# Side-chain swaps in an antibody Fv against a toxin-antitoxin system toxin

The target, the toxin component of a toxin-antitoxin system, poses a problem of mixed chemistry. Its site combines an acidic amino terminus, a strand bearing arginines, and exposed hydrophobic side chains, so a binder must cover nonpolar surface while accommodating charges of both signs.

Target sequence: MDVSEALARLKFLMSHGQFQIVQRRSRMAMPVPVSLAKELVRQLTIKDFVKRERNRNNPLQFVWIFKTTDGQTYYIKFLFTEDYKKVIFISFHVDY

Starting Fv: VH: QVQLVQSGAEVKKPGASVKVSCKASGYTFLLAAINWMRQAPGQGLEWMGLIYPNSGKTKYADKFQGRVTFTLDTSISTAYMELSRLRSDDTAVYYCAREEDGYPFFAYWGQGTLVTVSS VL: DVVMTQSPLSLPVTLGQPASISCRSSQSLQVYKGNNFLHWYLQKPGQSPQLLIYKASTRASGVPDRFSGSGSGTDFTLKISRVEAEDVGVYYCMQELKSPYTFGQGTKLEIK

Predicted starting complex, target first:
């Protein structure tokens, strides 16, 4: 799966409610409301792609990292489920 | 040491099919996509598509859609490319190459397999 | 599809002189923080392609310092500071941003 395919799949799954945002207890990371998360994902382009890396806990699985700016810079880290029917956001917060 | 070793040269008639093998060694086969390229005599490189060994998912360039099939035998760390309904302009050297860390830039290529299609 | 256009297509060079190869893409290859998904390969006569430069400017392992890559967005350059006899072959740029991944037409470098 290349960056263009991953981005299209992310947007598709997000728009169809097939996502989960993992809760973070970090004091430095402000929570992102779901409505803002959807808007930020909608505006993502290939220029926002930072990198792809293998998940340390499952090397057959990729983790995708994007950053986008809308007043503040947001750090977005996610993976797809094995069947690609759901996206799990590992990180979704303001990038300090 | 990462190596990709391809099957030997083939001569085919128009309308036939060819199946080229690419045996991988020196790394975990499931962790990197195998890409296929070709090069007609005196011509440039052309990407044909890829296969992800962990899922079996394929991507084909539109030009080859419907004529090319990528398959795997993970038990022997081998990828296959089959091209059907061969034409004389399918005469080329066919290469397999491994992606690097999930990115399709290729530090490791097979030695190439010449496929000659002649009537 | 992203079209990759190289110039020149034929590059005769005197040994020890510099060489420069241009590659232009029909779409920007730039991603976050100015990284560019553009790679350079050399195919020596009778050999498989070998990676020279990846992500526009990073030399692959074992590639001599006389090779350098530069550029961003749509315009990229491969430079050889002093051409050696072993540099003879065809140079290809390639984009990895969007499938189908596409190569330039190639630049044949030869010693005059």
């Amino acid at each position: 799966m290349d960056v263009s395919e991953a981005l299209a799949r992310l947007k598709f799954l997000m728009s169809h409610g097939q996502f989960q945002i993992v809760q973070r207890r970090s004091r430095m990371a402000m929570p992102v409301p779901v409505s803002l998360a959807k808007e930020l994902v909608r505006q993502l382009t290939i220029k926002d792609f930072v990198k792809r890396e293998r998940n340390r806990n499952n090397p057959l699985q990729f983790v995708w990292i994007f950053k986008t700016t809308d007043g503040q810079t947001y750090y977005i880290k996610f993976l797809f489920t094995e069947d690609y029917k759901k996206v799990i956001f590992i990180s979704f917060h303001v990038d300090y | 040491q990462v190596q990709l070793v391809q099957s030997g040269a083939e001569v085919k008639k128009p309308g036939a099919s060819v199946k080229v093998s690419c045996k991988a060694s020196g790394y975990t086969f499931l962790l990197a996509a195998i890409n296929w390229m070709r090069q007609a005599p005196g011509q440039g490189l052309e990407w044909m598509g890829l296969i992800y060994p962990n899922s079996g998912k394929t991507k084909y360039a539109d030009k080859f859609q419907g004529r090319v099939t990528f398959t795997l035998d993970t038990s022997i760390s081998t990828a296959y490319m089959e091209l059907s309904r061969l034409r004389s302009d399918d005469t080329a050297v066919y290469y397999c190459a491994r992606e690097e860390d999930g990115y399709p830039f290729f530090a490791y290529w097979g030695q190439g397999t010449l496929v000659t299609v002649s009537s | 599809d992203v079209v990759m256009t190289q110039s020149p297509l034929s590059l005769p060079v005197t040994l020890g002189q510099p060489a420069s190869i241009s590659c232009r893409s029909s779409q920007s290859l730039q991603v976050y923080k100015g990284n560019n998904f553009l790679h350079w390969y050399l195919q020596k006569p009778g050999q498989s392609p070998q990676l020279l430069i990846y992500k526009a400017s990073t030399r692959a392992s074992g590639v001599p310092d006389r090779f350098s890559g530069s550029g961003s967005g749509t315009d990229f350059t491969l430079k050889i500071s002093r051409v050696e006899a072993e540099d003879v072959g065809v140079y290809y740029c390639m984009q990895e941003l969007k499938s189908p991944y596409t190569f330039g037409q190639g630049t044949k470098l030869e010693i005059k």

All structures and changes in binding described here are predicted, not measured. Numbering is sequential along each chain. Antibody residues carry the prefix VH or VL, and unprefixed residues belong to the target.

At the start, VH contacts R52, R54 and the P59-L60 loop, VL lies against the stretch from I46 to V50, and both chains reach the amino terminus. Each mutant is built on and compared with the running best, initially the starting Fv.

Mutant 1. The bottom line on VH L31G/G102D is poorer predicted binding. VH L31 rests against R54, P59 and L60, and the backbone of VH G102 hydrogen-bonds to R52. The mutant cannot be placed reliably on the target. Lost leucine packing and an aspartate that restricts a glycine's backbone freedom are both plausible costs.

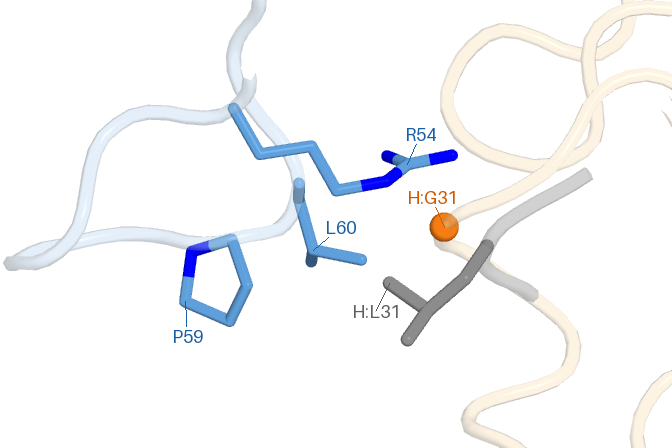
VH L31G beside R54, P59 and L60, with the old side chain in gray, the new in orange and target residues in blue. In every panel, a dashed line is a polar contact in that particular model; only those that persist from model to model count as bonds in the text.

Mutant 2. Predicted engagement of the target by the VH E99W/VL S99R mutant wanes. VH E99 only grazes R54 and F62, whereas VL S99 hydrogen-bonds to D2 through both backbone and side chain. No dependable pose emerges. Although arginine could complement D2, either bulky replacement may crowd the interface.

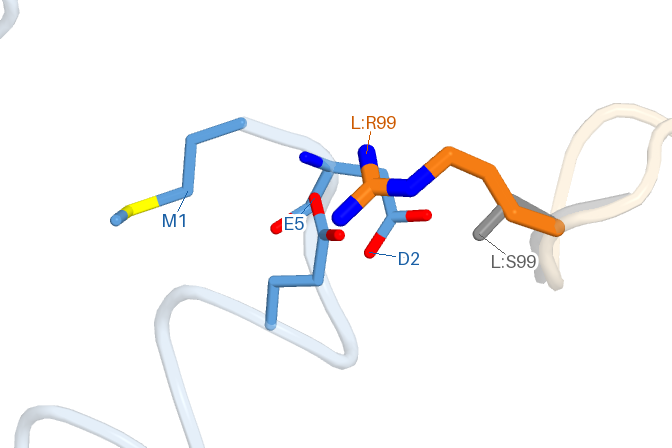
VL S99R, laid onto the earlier design's pose, with M1, D2 and E5.

Mutant 3. With VH L31G/VL K98Y, modelled binding weakens. VL K98 makes only marginal contact with D2 and S4, and the mutant's placement is uncertain. The glycine swap shared with mutant 1 suggests a cost for removing the leucine, but neither mutant isolates it.

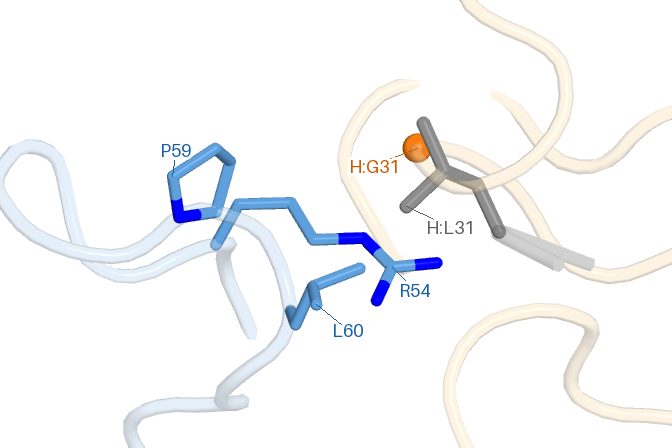
VH L31G with R54, P59 and L60.

Mutant 4. If VL F37L is made, binding is predicted to improve greatly. The phenylalanine lies against F49, while the leucine gives up that contact and merely brushes V3. Nearby, VL Y101 gains a hydrogen bond to D2 and the VL L97 backbone gains one to S4, as the VL S99 side chain releases D2. The smaller residue may let VL settle more favorably against the amino terminus. This mutant becomes the running best.

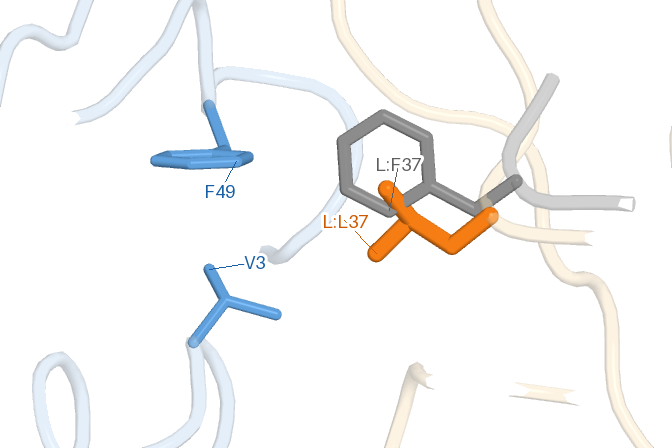
VL F37L with V3 and F49.

Mutant 5. For VH K57D/VL L37Q, the bottom line is much poorer predicted binding. VH K57 sits at the edge of contact with E82 and Y84, as VL L37 does with V3. The mutant has no trustworthy pose. Aspartate might repel E82, or glutamine might suit VL position 37 less than a compact nonpolar residue does.

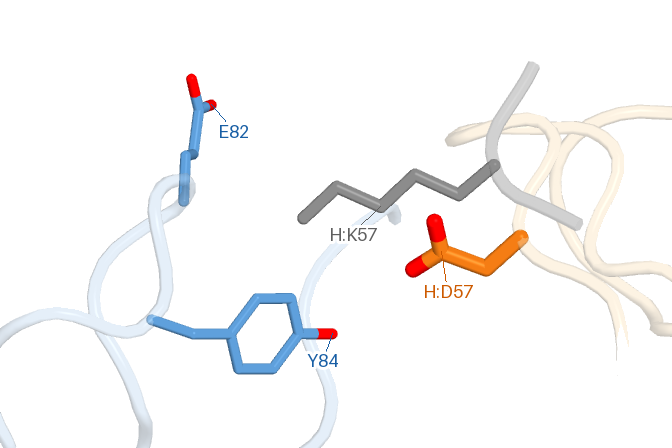
VH K57D with E82 and Y84.

Mutant 6. Engagement by the VH L31Y mutant is computed to decline. Tyrosine keeps the backbone hydrogen bond to R54 and the packing against P59 and L60. It also leans on R54, and VH K57 comes to rest against Y84. These added contacts do not explain the decline.

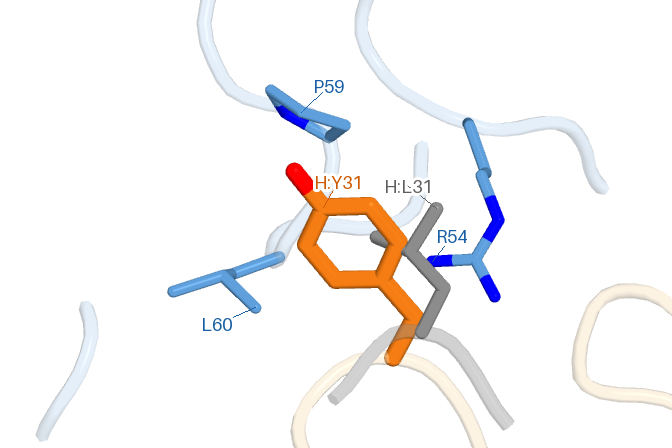
VH L31Y with R54, P59 and L60.

Mutant 7. With VL Y101V, predicted binding weakens sharply. The tyrosine both lies against D2 and hydrogen-bonds to it, and without it the complex cannot be modelled with confidence. Valine is short and has no hydroxyl, so this single swap suggests that the position needs reach, a hydrogen-bond donor, or both.

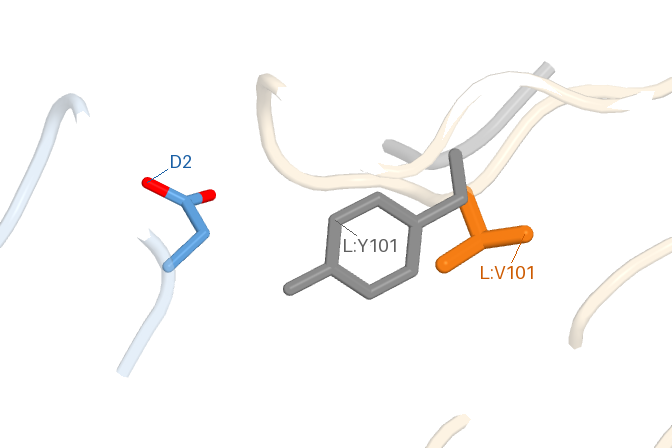
VL Y101V with D2.

Mutant 8. If VH Y103Q/P104E is made, binding is expected to be compromised. VH Y103 nestles against F49 and R52 and hydrogen-bonds to the R52 backbone, whereas glutamine scarcely reaches R52. Glutamate turns the proline's glancing contact with R52 into a salt bridge, VH E99 pairs with R54, and VH Y52 meets F62. However, VH K59 loses its salt bridge to D2, and the VL hydrogen bonds rearranged in mutant 4 revert. The new ion pairs apparently do not repay these losses.

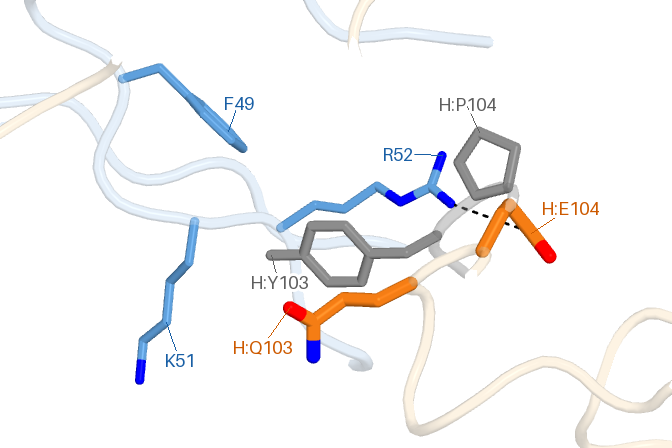
VH Y103Q/P104E with F49, K51 and R52.

Mutant 9. The bottom line on VH N54M is far poorer computed binding. The asparagine sits against L60, and no reliable pose is found with methionine. A hydrophobic residue might seem a natural partner for leucine, but the longer chain may not fit, or the amide may help shape its own loop.

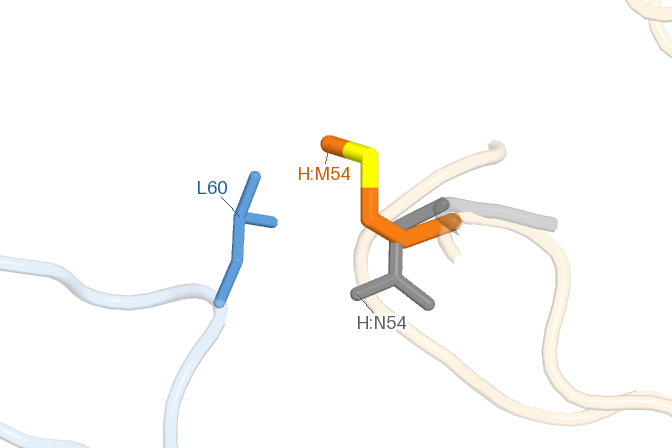
VH N54M with L60.

Mutant 10. Modelled engagement by the VL Y32N/S99T mutant falls steeply. VL Y32 forms backbone-to-backbone hydrogen bonds with K47 and F49 and covers D48, V50 and K67, while the VL S99 backbone bonds to D2. The new contacts are uncertain. Losing the ring may loosen the backbone pairing, although the branched threonine could also contribute.

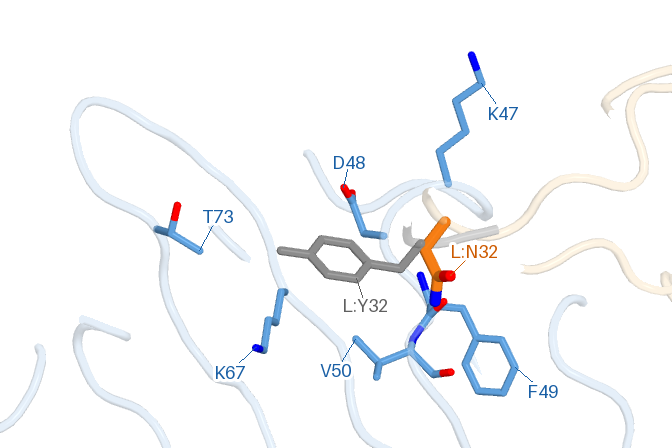
VL Y32N, laid onto the earlier design's pose, with K47, D48, F49, V50 and K67.

Mutant 11. With VH K57Q/VL E96A, predicted binding weakens. Glutamine stays peripheral near Y84, much like the lysine, but alanine removes the salt bridge from VL E96 to R52. That arginine leaves VH G102 and VH Y103 for the VH E99 carboxylate and the backbones of VH E100 and VH D101. VL E96 may therefore hold R52 in a favorable position, though its effect is not isolated.

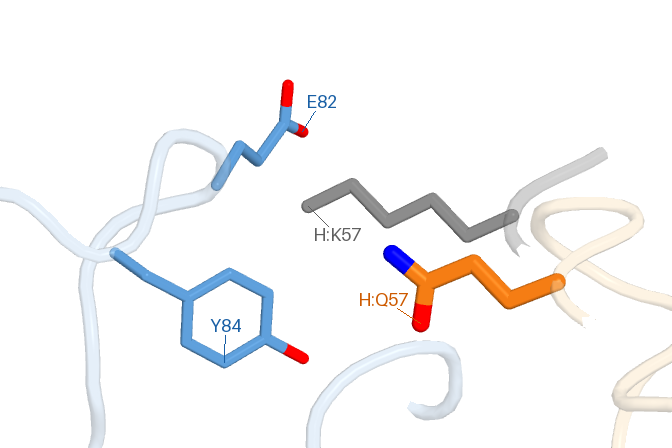
VH K57Q with E82 and Y84.

Mutant 12. If VH L31W/A32Q is made, binding is predicted to suffer. Tryptophan reproduces the leucine's contacts with R54, P59 and L60, and glutamine, like alanine, only skims R54. VH E99 gains a salt bridge to R54, but VL again trades the bonds from VL L97 to S4 and VL Y101 to D2 for one from VL S99 to D2. Extra bulk on VH may shift the seating of the whole Fv.

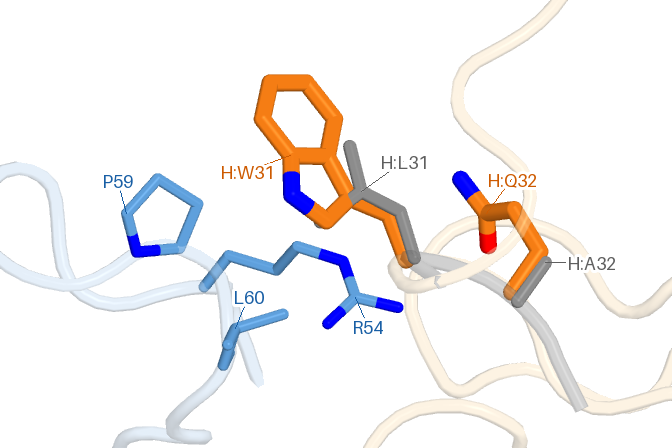
VH L31W/A32Q with R54, P59 and L60.

Mutant 13. For VH G102Y/VL E96Y, the bottom line is much poorer modelled binding. VH Y102 lies against E53 but lacks the glycine's backbone bond to R52, and VL Y96 replaces the R52 salt bridge with no lasting contact. R52 changes partners as in mutant 11, and VL L97 loses its bond to S4. Both mutants remove VL E96, which supports its proposed role in positioning R52.

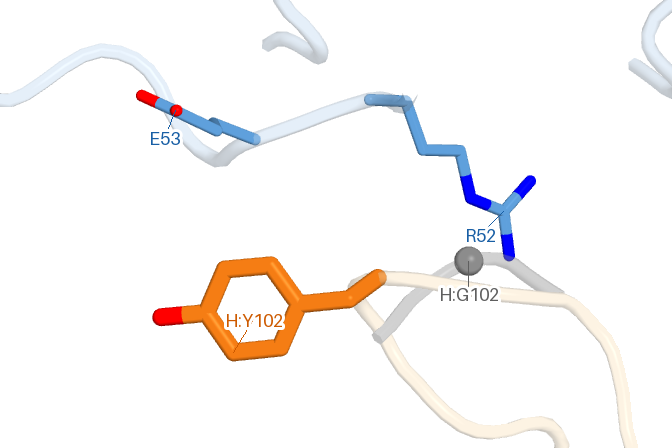
VH G102Y with R52 and E53, the old binder laid onto the new pose.

Mutant 14. Predicted engagement by the VH A32Y/F105Y mutant strengthens. VH position 32 remains only just in touch with R54, and VH position 105 makes no persistent target contact before or after. The new interaction is a salt bridge from VH D101 to R54, so one or both tyrosines may act indirectly by positioning the third VH binding loop. Both swaps are carried into the running best.

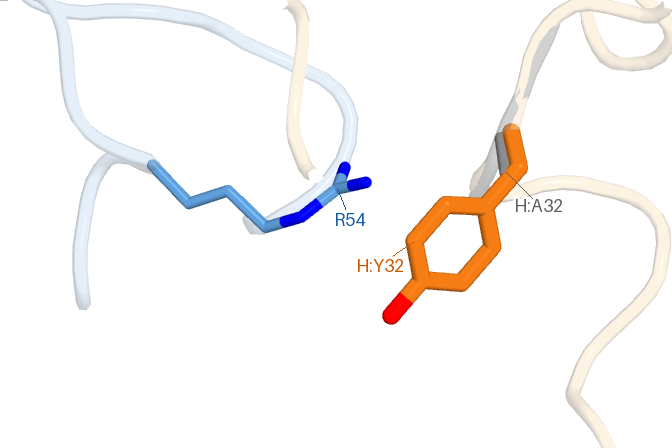
VH A32Y with R54.

Mutant 15. With VH Y103W/VL V31N, computed binding weakens greatly. VH Y103 contacts F49 and R52, and VL V31 contacts I46 and F49, so both swaps alter the surroundings of F49. The mutant adopts no convincing pose. The indole may be too large, or the asparagine too polar, for this hydrophobic patch.

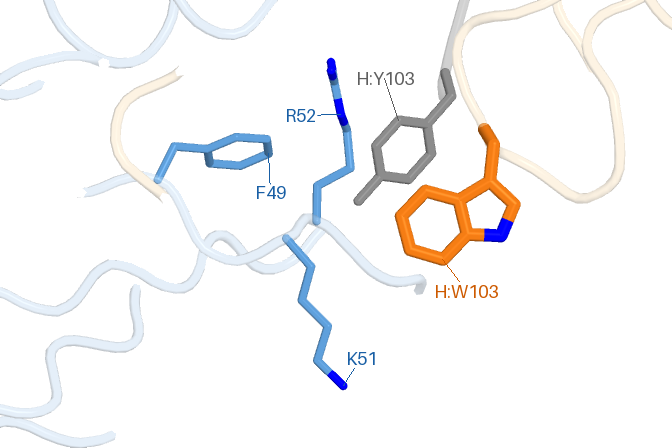
VH Y103W, laid onto the earlier design's pose, with F49, K51 and R52.

Mutant 16. If VH Y103N is made, binding is expected to be impaired. Asparagine loses the packing against F49 and the hydrogen bond to the R52 backbone, retaining only a faint contact with R52. The VL hydrogen bonds revert as in mutants 8 and 12. This single swap suggests that the tyrosine supports both its own patch and the fit of VL at the amino terminus.

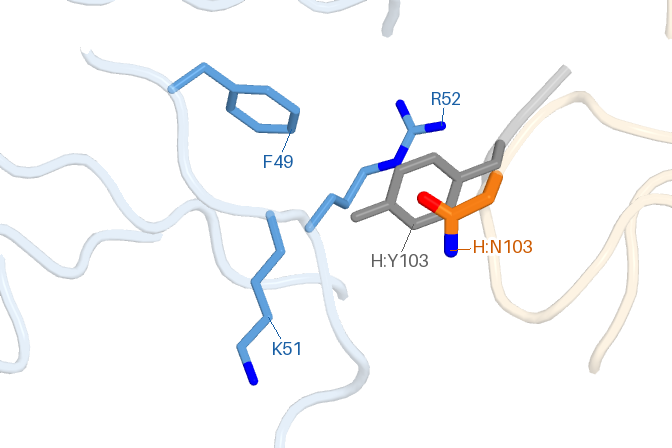
VH Y103N with F49, K51 and R52.

The best design overall is mutant 14, which carries VL F37L and VH A32Y/F105Y. It is predicted to bind far better than the starting Fv, and its interface is modelled with moderate confidence.

Final Fv: VH: QVQLVQSGAEVKKPGASVKVSCKASGYTFLLYAINWMRQAPGQGLEWMGLIYPNSGKTKYADKFQGRVTFTLDTSISTAYMELSRLRSDDTAVYYCAREEDGYPYFAYWGQGTLVTVSS VL: DVVMTQSPLSLPVTLGQPASISCRSSQSLQVYKGNNLLHWYLQKPGQSPQLLIYKASTRASGVPDRFSGSGSGTDFTLKISRVEAEDVGVYYCMQELKSPYTFGQGTKLEIK

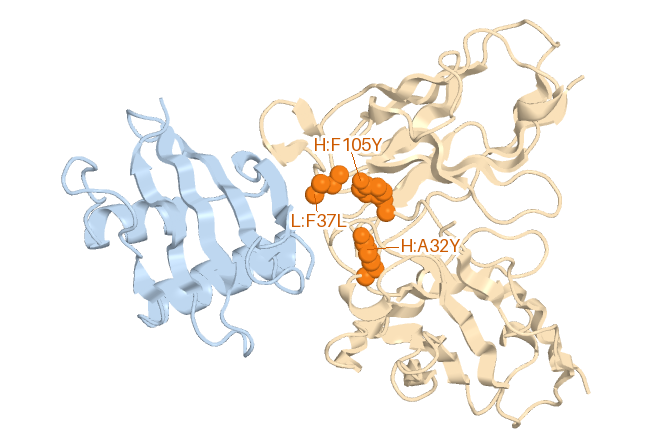
The final complex, with the target in pale blue, the binder in pale orange and side chains that differ from the start as orange spheres.

At the target's acidic amino terminus, the predictions favor hydrogen bonds and positive charge: VL Y101 on D2, VH K59 paired with D2 and E5, and backbone bonds from VL L97 to S4 and VL S99 to D2. From I46 to V50, they favor nonpolar and aromatic cover from VL V31, VL Y32, VL L97 and VH Y103. The arginines are best served by carboxylates, VL E96 for R52 and VH D101 for R54, with VH G102 and VH Y103 also holding R52. The P59-L60 loop suits the modestly sized VH L31 and VH N54.

At the margins of the interface, the predictions prefer leucine to phenylalanine at VL position 37 and favor the tyrosine pair at VH positions 32 and 105. They disfavor shortening VL Y101 or VH Y103, enlarging VH L31 or VH N54, and combinations that remove VL E96 or VL Y32. Added contacts bring no predicted benefit in mutants that also displace R52 or disturb the hydrogen bonds to D2 and S4.